The target was an ASCH domain-containing protein from Enterobacteriaceae.

Target sequence: MSDLKSYWQDKYPSAFCWSFGDSPELADELAALVVAGKKRGTCGSLASYQQELLPVTPGAYHIVLDGKGKAVCVIRTLALRLIRFNEMNAELAALEGEGDLSLAYWQSAHQAFFEREGTWAPDMELVYEEFAVIEVA

Starting nanobody, numbered sequentially: QLQLVESGGGLVQAGGSMRLSCAASGSIADYVMGWHRQAPGKQRELVAAISNGRTNYDDSVKGRFTISRDNTKNTVYLQMNSLKVEDTAVYYCARQERRYSSKFYWGQGTQVTVSS

A model of the two together, with the target as the first chain:
């Protein structure tokens, strides 16, 4: 599927191309979880969301890229919610599909992520996104 | 490493026009590209953004500025018409490739000065 990105850009003309995470390795891992059906949620700091050039909105299509920039799936944003890091619950944490799906794993991984981003605080506000997978490679 | 190089800035009279260019050392087609500006003593602010099928403009420039791109030249443009003294700033080109990240690739900036 050497030109799948172009095919999906034509089919979904307003879709953005994106990678999850903050490194090629994490982008590979998170994209694989989406393709495997394990990941249906994602989040980021409210601070970072407010700085996005074209913020995500419900109903938007996105082309997910792996760590090499290769398109692997199309997702559609279903919902956005505001939630604090310390108010995260096990259900929403599991929907992100990481590790053993536990809240404890989610808390550890995301604290590390937000520390690398420079936004970490235990009561920080997050934008939590739920999405559906529309197509896979 | 992606490099973004802005050009086209300078001195212009109020009411005049100017076109900025941002040449990228890599592909821009798959990314959200933007122009920001920073006036003296102010924070850097978004002016315009473009992706496949979508644009966004700060209210202060709607109807006067147009963002566009040429994917074959890896270049983003900002056409600025009906310039006002308030548009005086350093203009920066930016690329965002990840969702929920505050990290951008930035150019070095080009000065636009609008005289009365």
């Amino acid at each position: 599927m050497s030109d799948l990105k172009s095919y999906w850009q034509d089919k979904y003309p307003s879709a953005f191309c994106w990678s999850f995470g903050d490194s090629p390795e994490l982008a590979d891992e998170l994209a694989a979880l989406v393709v495997a059906g394990k990941k249906r949620g994602t989040c980021g700091s409210l601070a970072s969301y407010q700085q996005e050039l074209l913020p995500v909105t419900p109903g938007a299509y996105h082309i997910v890229l792996d760590g090499k920039g290769k398109a692997v799936c199309v997702i559609r944003t279903l919902a956005l919610r505001l939630i604090r890091f310390n108010e995260m619950n096990a259900e929403l944490a599991a929907l992100e599909g990481e590790g053993d799906l536990s809240l404890a794993y989610w808390q550890s991984a995301h604290q590390a992520f937000f520390e690398r981003e420079g936004t970490w605080a235990p009561d920080m506000e997050l934008v939590y996104e739920e999405f559906a997978v529309i197509e896979v490679a | 490493q992606l490099q973004l190089v802005e050009s086209g800035g300078g001195l212009v009279q109020a009411g005049g026009s100017m076109r900025l260019s941002c040449a990228a050392s890599g592909s821009i087609a798959d990314y959200v590209m933007g122009w920001h500006r920073q006036a003296p003593g102010k924070q850097r602010e978004l002016v315009a953004a473009i992706s496949n099928g979508r644009t966004n403009y700060d209210d202060s420039v709607k109807g006067r500025f147009t963002i566009s791109r040429d994917n074959t030249k890896n270049t983003v443009y900002l056409q600025m018409n009906s310039l006002k003294v308030e548009d005086t700033a350093v203009y920066y080109c930016a690329r965002q490739e990840r969702r929920y990240s505050s990290k951008f690739y930035w150019g070095q900036g080009t000065q636009v000065t609008v005289s009365s």

All structures and binding outcomes here were predicted by computer, not measured.

## Round 1

Under Ser51Thr + Ser101Gly, predicted affinity held steady, and the starting nanobody remained the working design. Binder Thr51 kept its contact with target Phe16 and added Leu54. In CDR3, the Gly101 backbone hydrogen-bonded to target Glu117, but neighbouring Ser102 lost its bond to target Ser48, possibly an even trade.

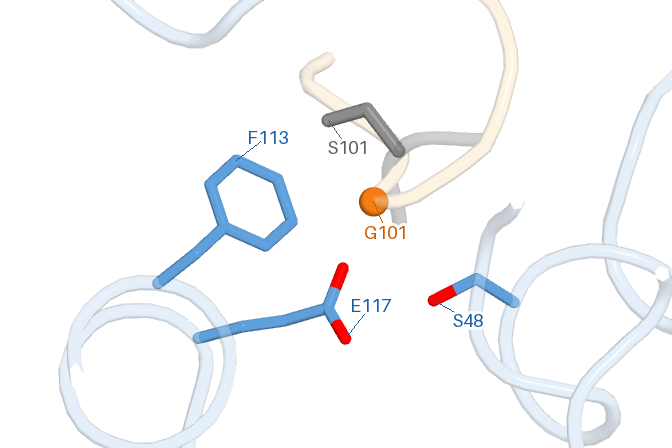
Ser101Gly (old side chain gray, new orange) with target Ser48, Phe113 and Glu117 (blue). Each close-up shows one of several predicted models, with close polar atoms joined by dashes; only those that persist from model to model count as bonds in the text.

## Round 2

The Ile50Phe + Arg98His variant was modelled as equivalent to the working design and was not kept. Binder position 50 only grazed target Leu54 with either side chain. His98 retained the arginine's contacts with target Gly21 and Asp22 and added hydrogen bonding to Ser19, without evident net benefit.

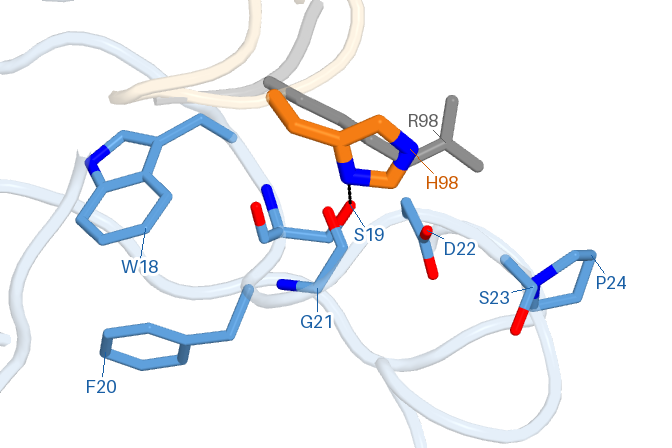
Arg98His beside target Ser19, Gly21 and Asp22.

## Round 3

The Arg99Gln change compromised predicted affinity and was discarded. In CDR3, Arg99 had lain against target Trp18, Val56 and His62 and formed a salt bridge with Glu129. A shorter, neutral glutamine cannot form that bridge, a plausible cause, although the variant could not be placed reliably.

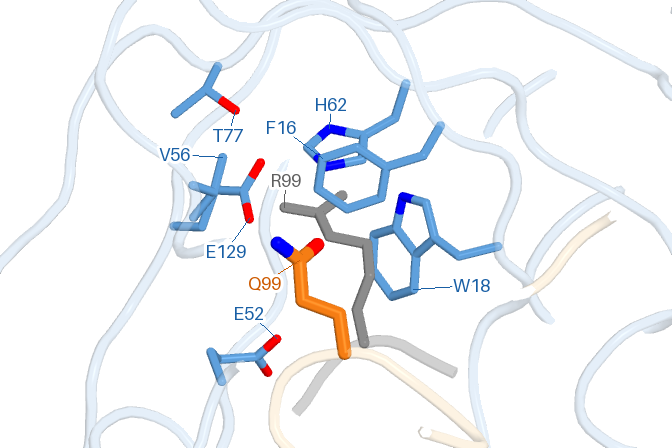
Arg99Gln with target Trp18, Val56, His62 and Glu129.

## Round 4

Asp30Gln amounted to a large upgrade in predicted binding and entered the working design. In CDR1, Asp30 had formed a salt bridge with target Lys5 and a hydrogen bond to Gln9. Gln30 instead hydrogen-bonded to the target backbone at Tyr12 and Ala15, while its main chain paired with that of Cys17. Binder Tyr31 also gained contacts with target Lys5 and Cys17. The longer, neutral amide may have let the loop settle along the target strand.

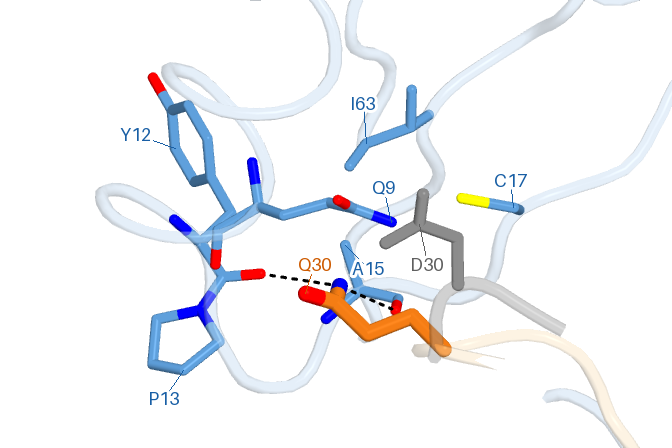
Asp30Gln with target Tyr12, Ala15 and Cys17, the old binder overlaid on the new pose.

## Round 5

Under Asn52Asp + Tyr100Phe, computed affinity stayed about level, and neither change was adopted. In CDR2, Asp52 lost the asparagine's hydrogen bonds to the target backbone at Ser14 and Ala15. Binder Phe100, lacking a hydroxyl, lost the bond to target Glu129 but stayed against Gly44, Tyr49 and Val127. New packing around target Leu53 may have compensated.

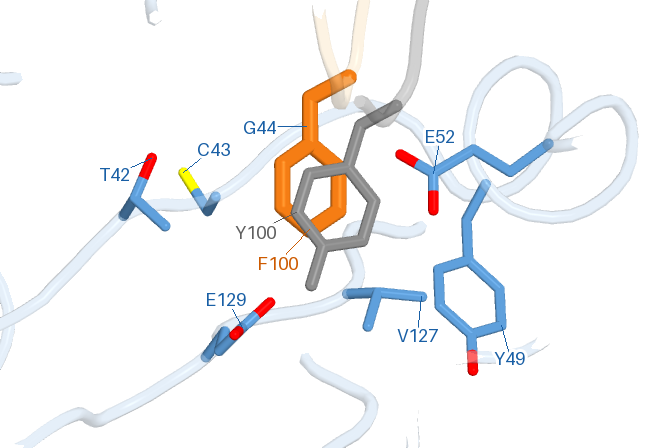
Tyr100Phe among target Gly44, Tyr49, Val127 and Glu129.

## Round 6

The Gly53Ile + Ser102Leu variant was a stronger predicted binder than the working design and replaced it. Binder Ile53 reached target Ser14, where glycine had made no stable contact. Binder Leu102 rested against target Ser48, Gln51 and Glu117, whereas serine had only brushed Glu117. The larger side chains probably buried more surface, but neither was tested alone.

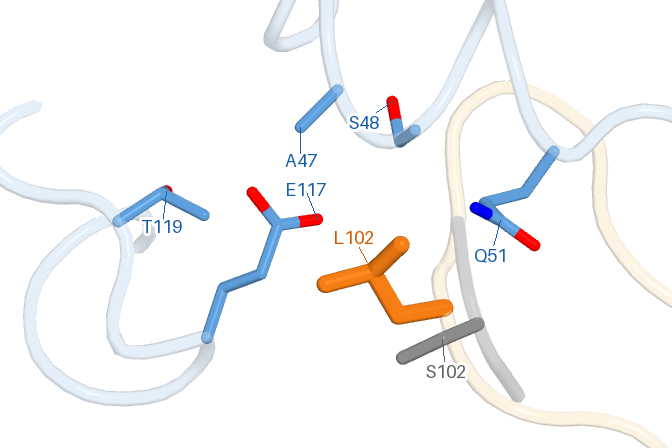
Ser102Leu with target Ser48, Gln51 and Glu117.

## Round 7

The Tyr31Phe + Arg98Lys pair boosted predicted affinity and was carried forward. Binder Phe31 gave up the tyrosine's hydrogen bond to target Lys5 but stayed on nonpolar Cys17 and Leu65. Binder Lys98 kept the bonds to the backbone of target Phe20 and Gly21, added one to Ser19, and shifted its packing from Asp22 and Ser23 to Gly21. Its compact charged tip may suit this loop, though the contributions were not separated.

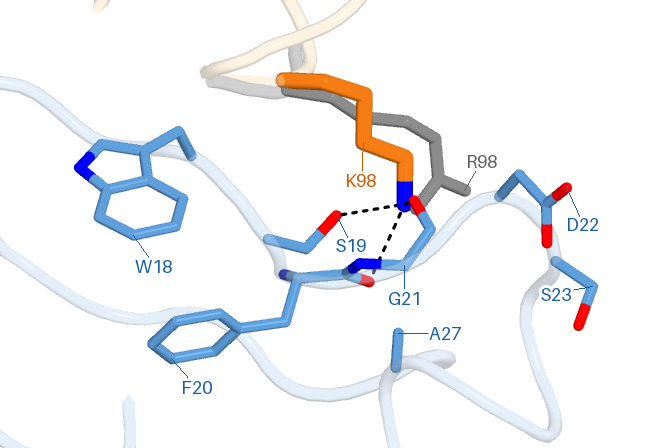
Arg98Lys along target Ser19, Phe20 and Gly21.

## Round 8

Tyr100Trp represented a large downgrade in predicted binding and was rejected. Binder Trp100 still met target Cys43, Gly44, Tyr49 and Val127 but lost Thr42 and Glu129, and CDR1 shed contacts with target Lys5, Ser6 and Leu65. Since losing the Glu129 hydrogen bond had been tolerated in round 5, the indole's bulk was the likelier cause.

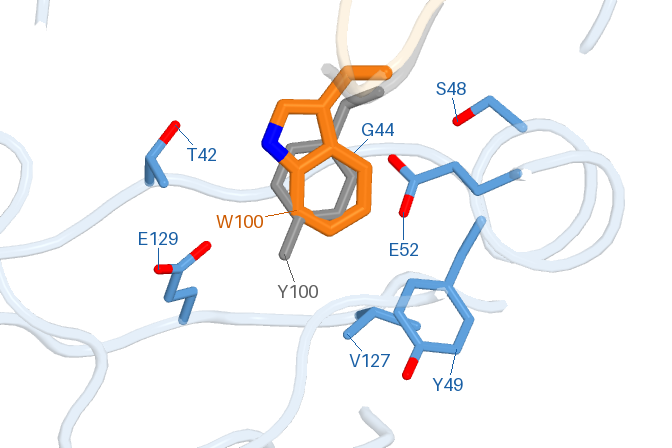
Tyr100Trp among target Thr42, Tyr49, Val127 and Glu129.

## Round 9

Under Gly34Trp + Arg99Met, predicted affinity fell sharply, and the working design stood. No dependable bound structure emerged. Methionine could not replace the salt bridges from binder Arg99 to target Glu52 and Glu129, and tryptophan may have crowded target Leu53, which binder Gly34 had only skimmed. Either change could have been responsible.

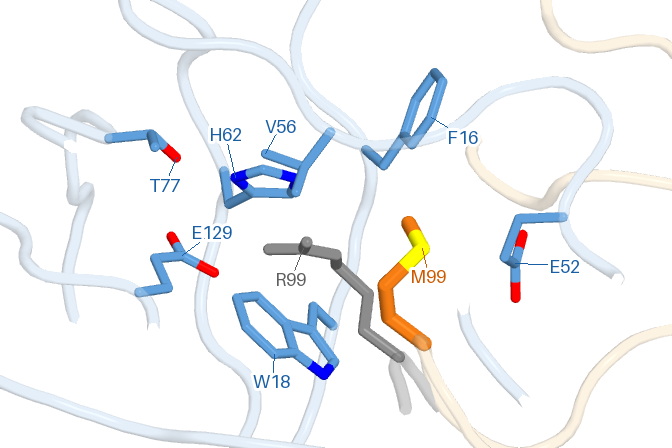
Arg99Met with target Trp18, Glu52 and Glu129.

## Round 10

The Ala29Arg + Asn52Gly variant was a far weaker predicted binder than the working design and was dropped. Binder Arg29 gained a salt bridge with target Asp10 but lost the alanine's backbone hydrogen bond to Gln9. Binder Gly52 gave up packing against target Gln9 and a bond to the Pro13 backbone. These losses, or a more flexible CDR2, may have outweighed the new bridge.

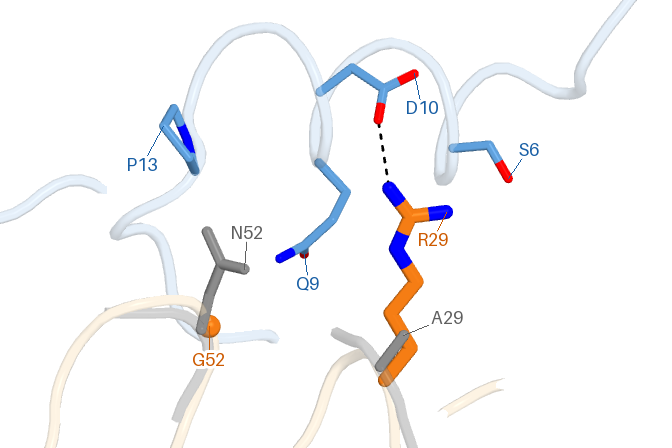
Ala29Arg + Asn52Gly near target Gln9, Asp10 and Pro13.

## Round 11

The Arg99Lys change severely compromised predicted affinity and was not kept. Binder Lys99 preserved the salt bridge with target Glu129 and hydrogen-bonded to His62, but lost the Glu52 bridge and the Phe16 contact. Positive charge alone thus seemed insufficient, perhaps because spanning both glutamates took arginine's broad guanidinium group.

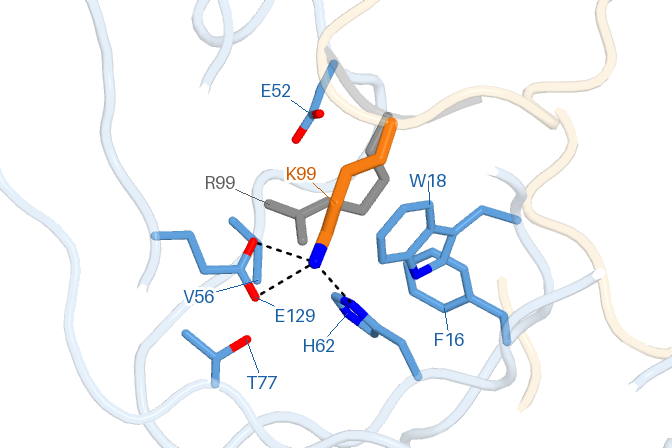
Arg99Lys with target Phe16, Glu52, His62 and Glu129.

## Round 12

Tyr100Leu was roughly neutral for predicted binding, and tyrosine stayed. Binder Leu100 lost target Gly44 and Glu129 but kept Thr42, Cys43, Tyr49 and Val127, along with its backbone bond to Glu52. This site appeared to need hydrophobic filling more than an aromatic ring.

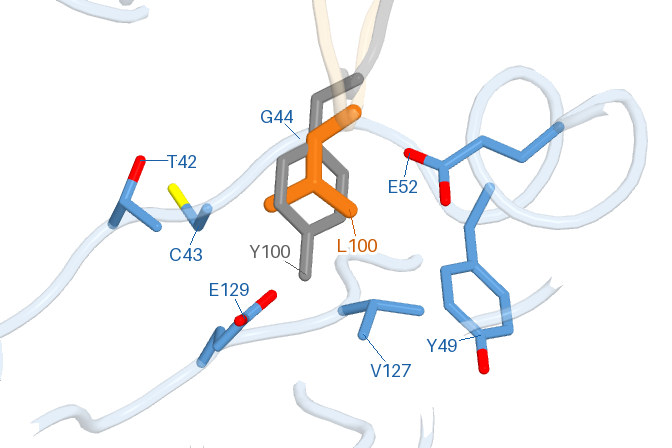
Tyr100Leu among target Thr42, Cys43, Tyr49 and Val127.

## Round 13

Under Tyr100Phe + Leu102Ser, modelled affinity changed little, and the working design was retained. Binder Phe100 lost target Thr42 and Glu129 but kept its other contacts. Ser102 relinquished the leucine's packing and only grazed target Gln51. Leu102 therefore looked dispensable in this setting, despite its broad contact.

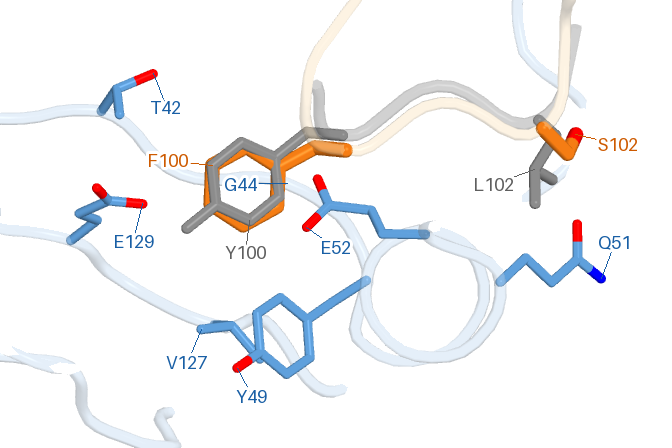
Tyr100Phe + Leu102Ser with target Tyr49, Gln51 and Val127.

## Round 14

The Gln30Asp variant was a weaker predicted binder than the working design and was set aside. Binder Asp30 regained the salt bridge with target Lys5 but lost the main-chain pairing with Cys17, and binder Phe31 came off target Cys17 and Leu65. As in round 4, the seating of CDR1 seemed to matter more than the charge pair.

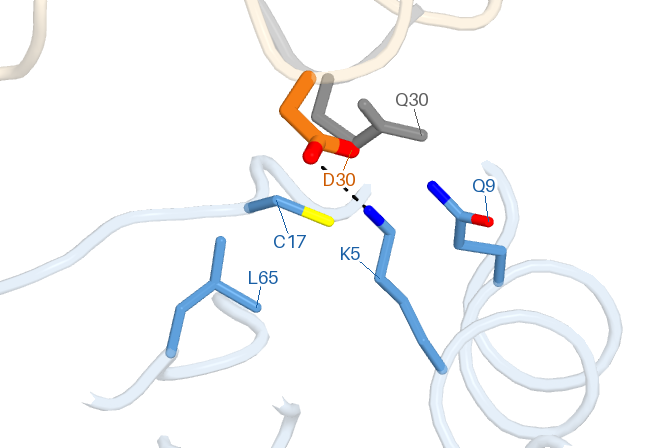
Gln30Asp with target Lys5, Cys17 and Leu65, the old binder overlaid on the new pose.

## Round 15

The Phe31Val + Lys98Arg pair greatly reduced predicted affinity and was rejected. Binder Val31, probably too short to reach target Cys17 and Leu65, made no lasting contact. Binder Arg98 shifted toward target Asp22 and Ser23, losing the hydrogen bonds to Ser19 and Gly21. The cost could not be assigned to either change alone.

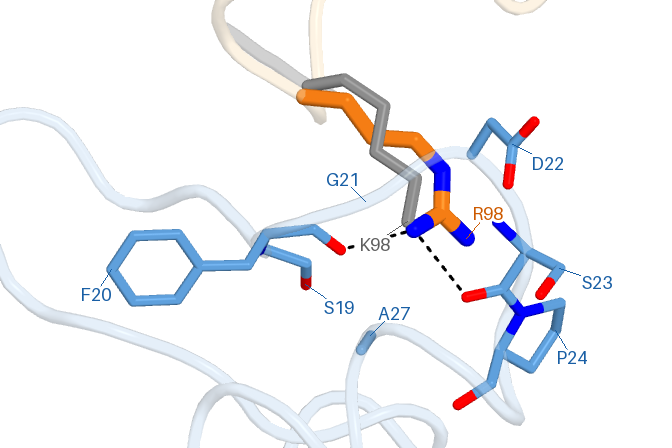
Lys98Arg along target Ser19, Gly21, Asp22 and Ser23.

## Round 16

Gln30Asp + Tyr100Trp was a downgrade in predicted binding and was not adopted. Binder Asp30 again traded pairing with target Cys17 for the Lys5 bridge, binder Phe31 lost its packing, and Trp100 lost target Thr42 and Glu129 while gaining Trp18. The decline was milder than with Tyr100Trp alone, which the contacts did not clearly explain.

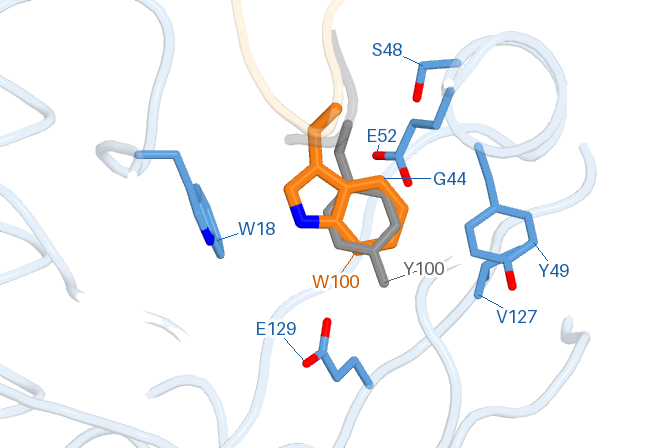
Tyr100Trp with target Trp18, Tyr49, Val127 and Glu129.

## Final design and target preferences

The best design came from round 7 and carried Asp30Gln + Tyr31Phe + Gly53Ile + Arg98Lys + Ser102Leu. It was predicted to bind far better than the starting nanobody, with a confidently modelled interface.

Final sequence: QLQLVESGGGLVQAGGSMRLSCAASGSIAQFVMGWHRQAPGKQRELVAAISNIRTNYDDSVKGRFTISRDNTKNTVYLQMNSLKVEDTAVYYCARQEKRYSLKFYWGQGTQVTVSS

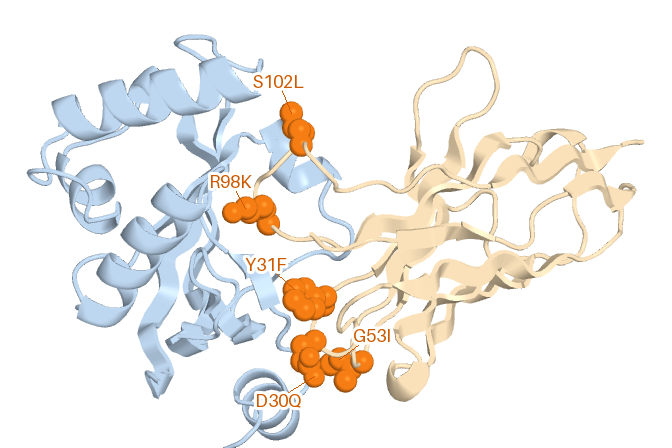
The final complex, with the target pale blue, the binder pale orange and the changed side chains as orange spheres.

In CDR3, the predictions favored arginine at position 99, bridging target Glu52 and Glu129, beside a moderately sized hydrophobic residue at 100 (tyrosine, phenylalanine or leucine) against target Tyr49 and Val127. In CDR1, they favored glutamine at 30, paired through its backbone with target Cys17, and apparently an aromatic ring at 31 over target Cys17 and Leu65. Binder Phe31, Ile53, Lys98 and Leu102 arrived in paired changes, so their individual value remained uncertain. Binder Val32, Leu46, Ala49 and Phe104 gave target Leu53 a nonpolar seat but were never varied.

The predictions disfavored replacing binder Arg99, even with lysine, and placing aspartate at 30 or tryptophan at 100. Pairs that shrank Phe31 to valine or Asn52 to glycine also fared poorly, and gaining a salt bridge to target Lys5 or Asp10 did not offset the accompanying losses.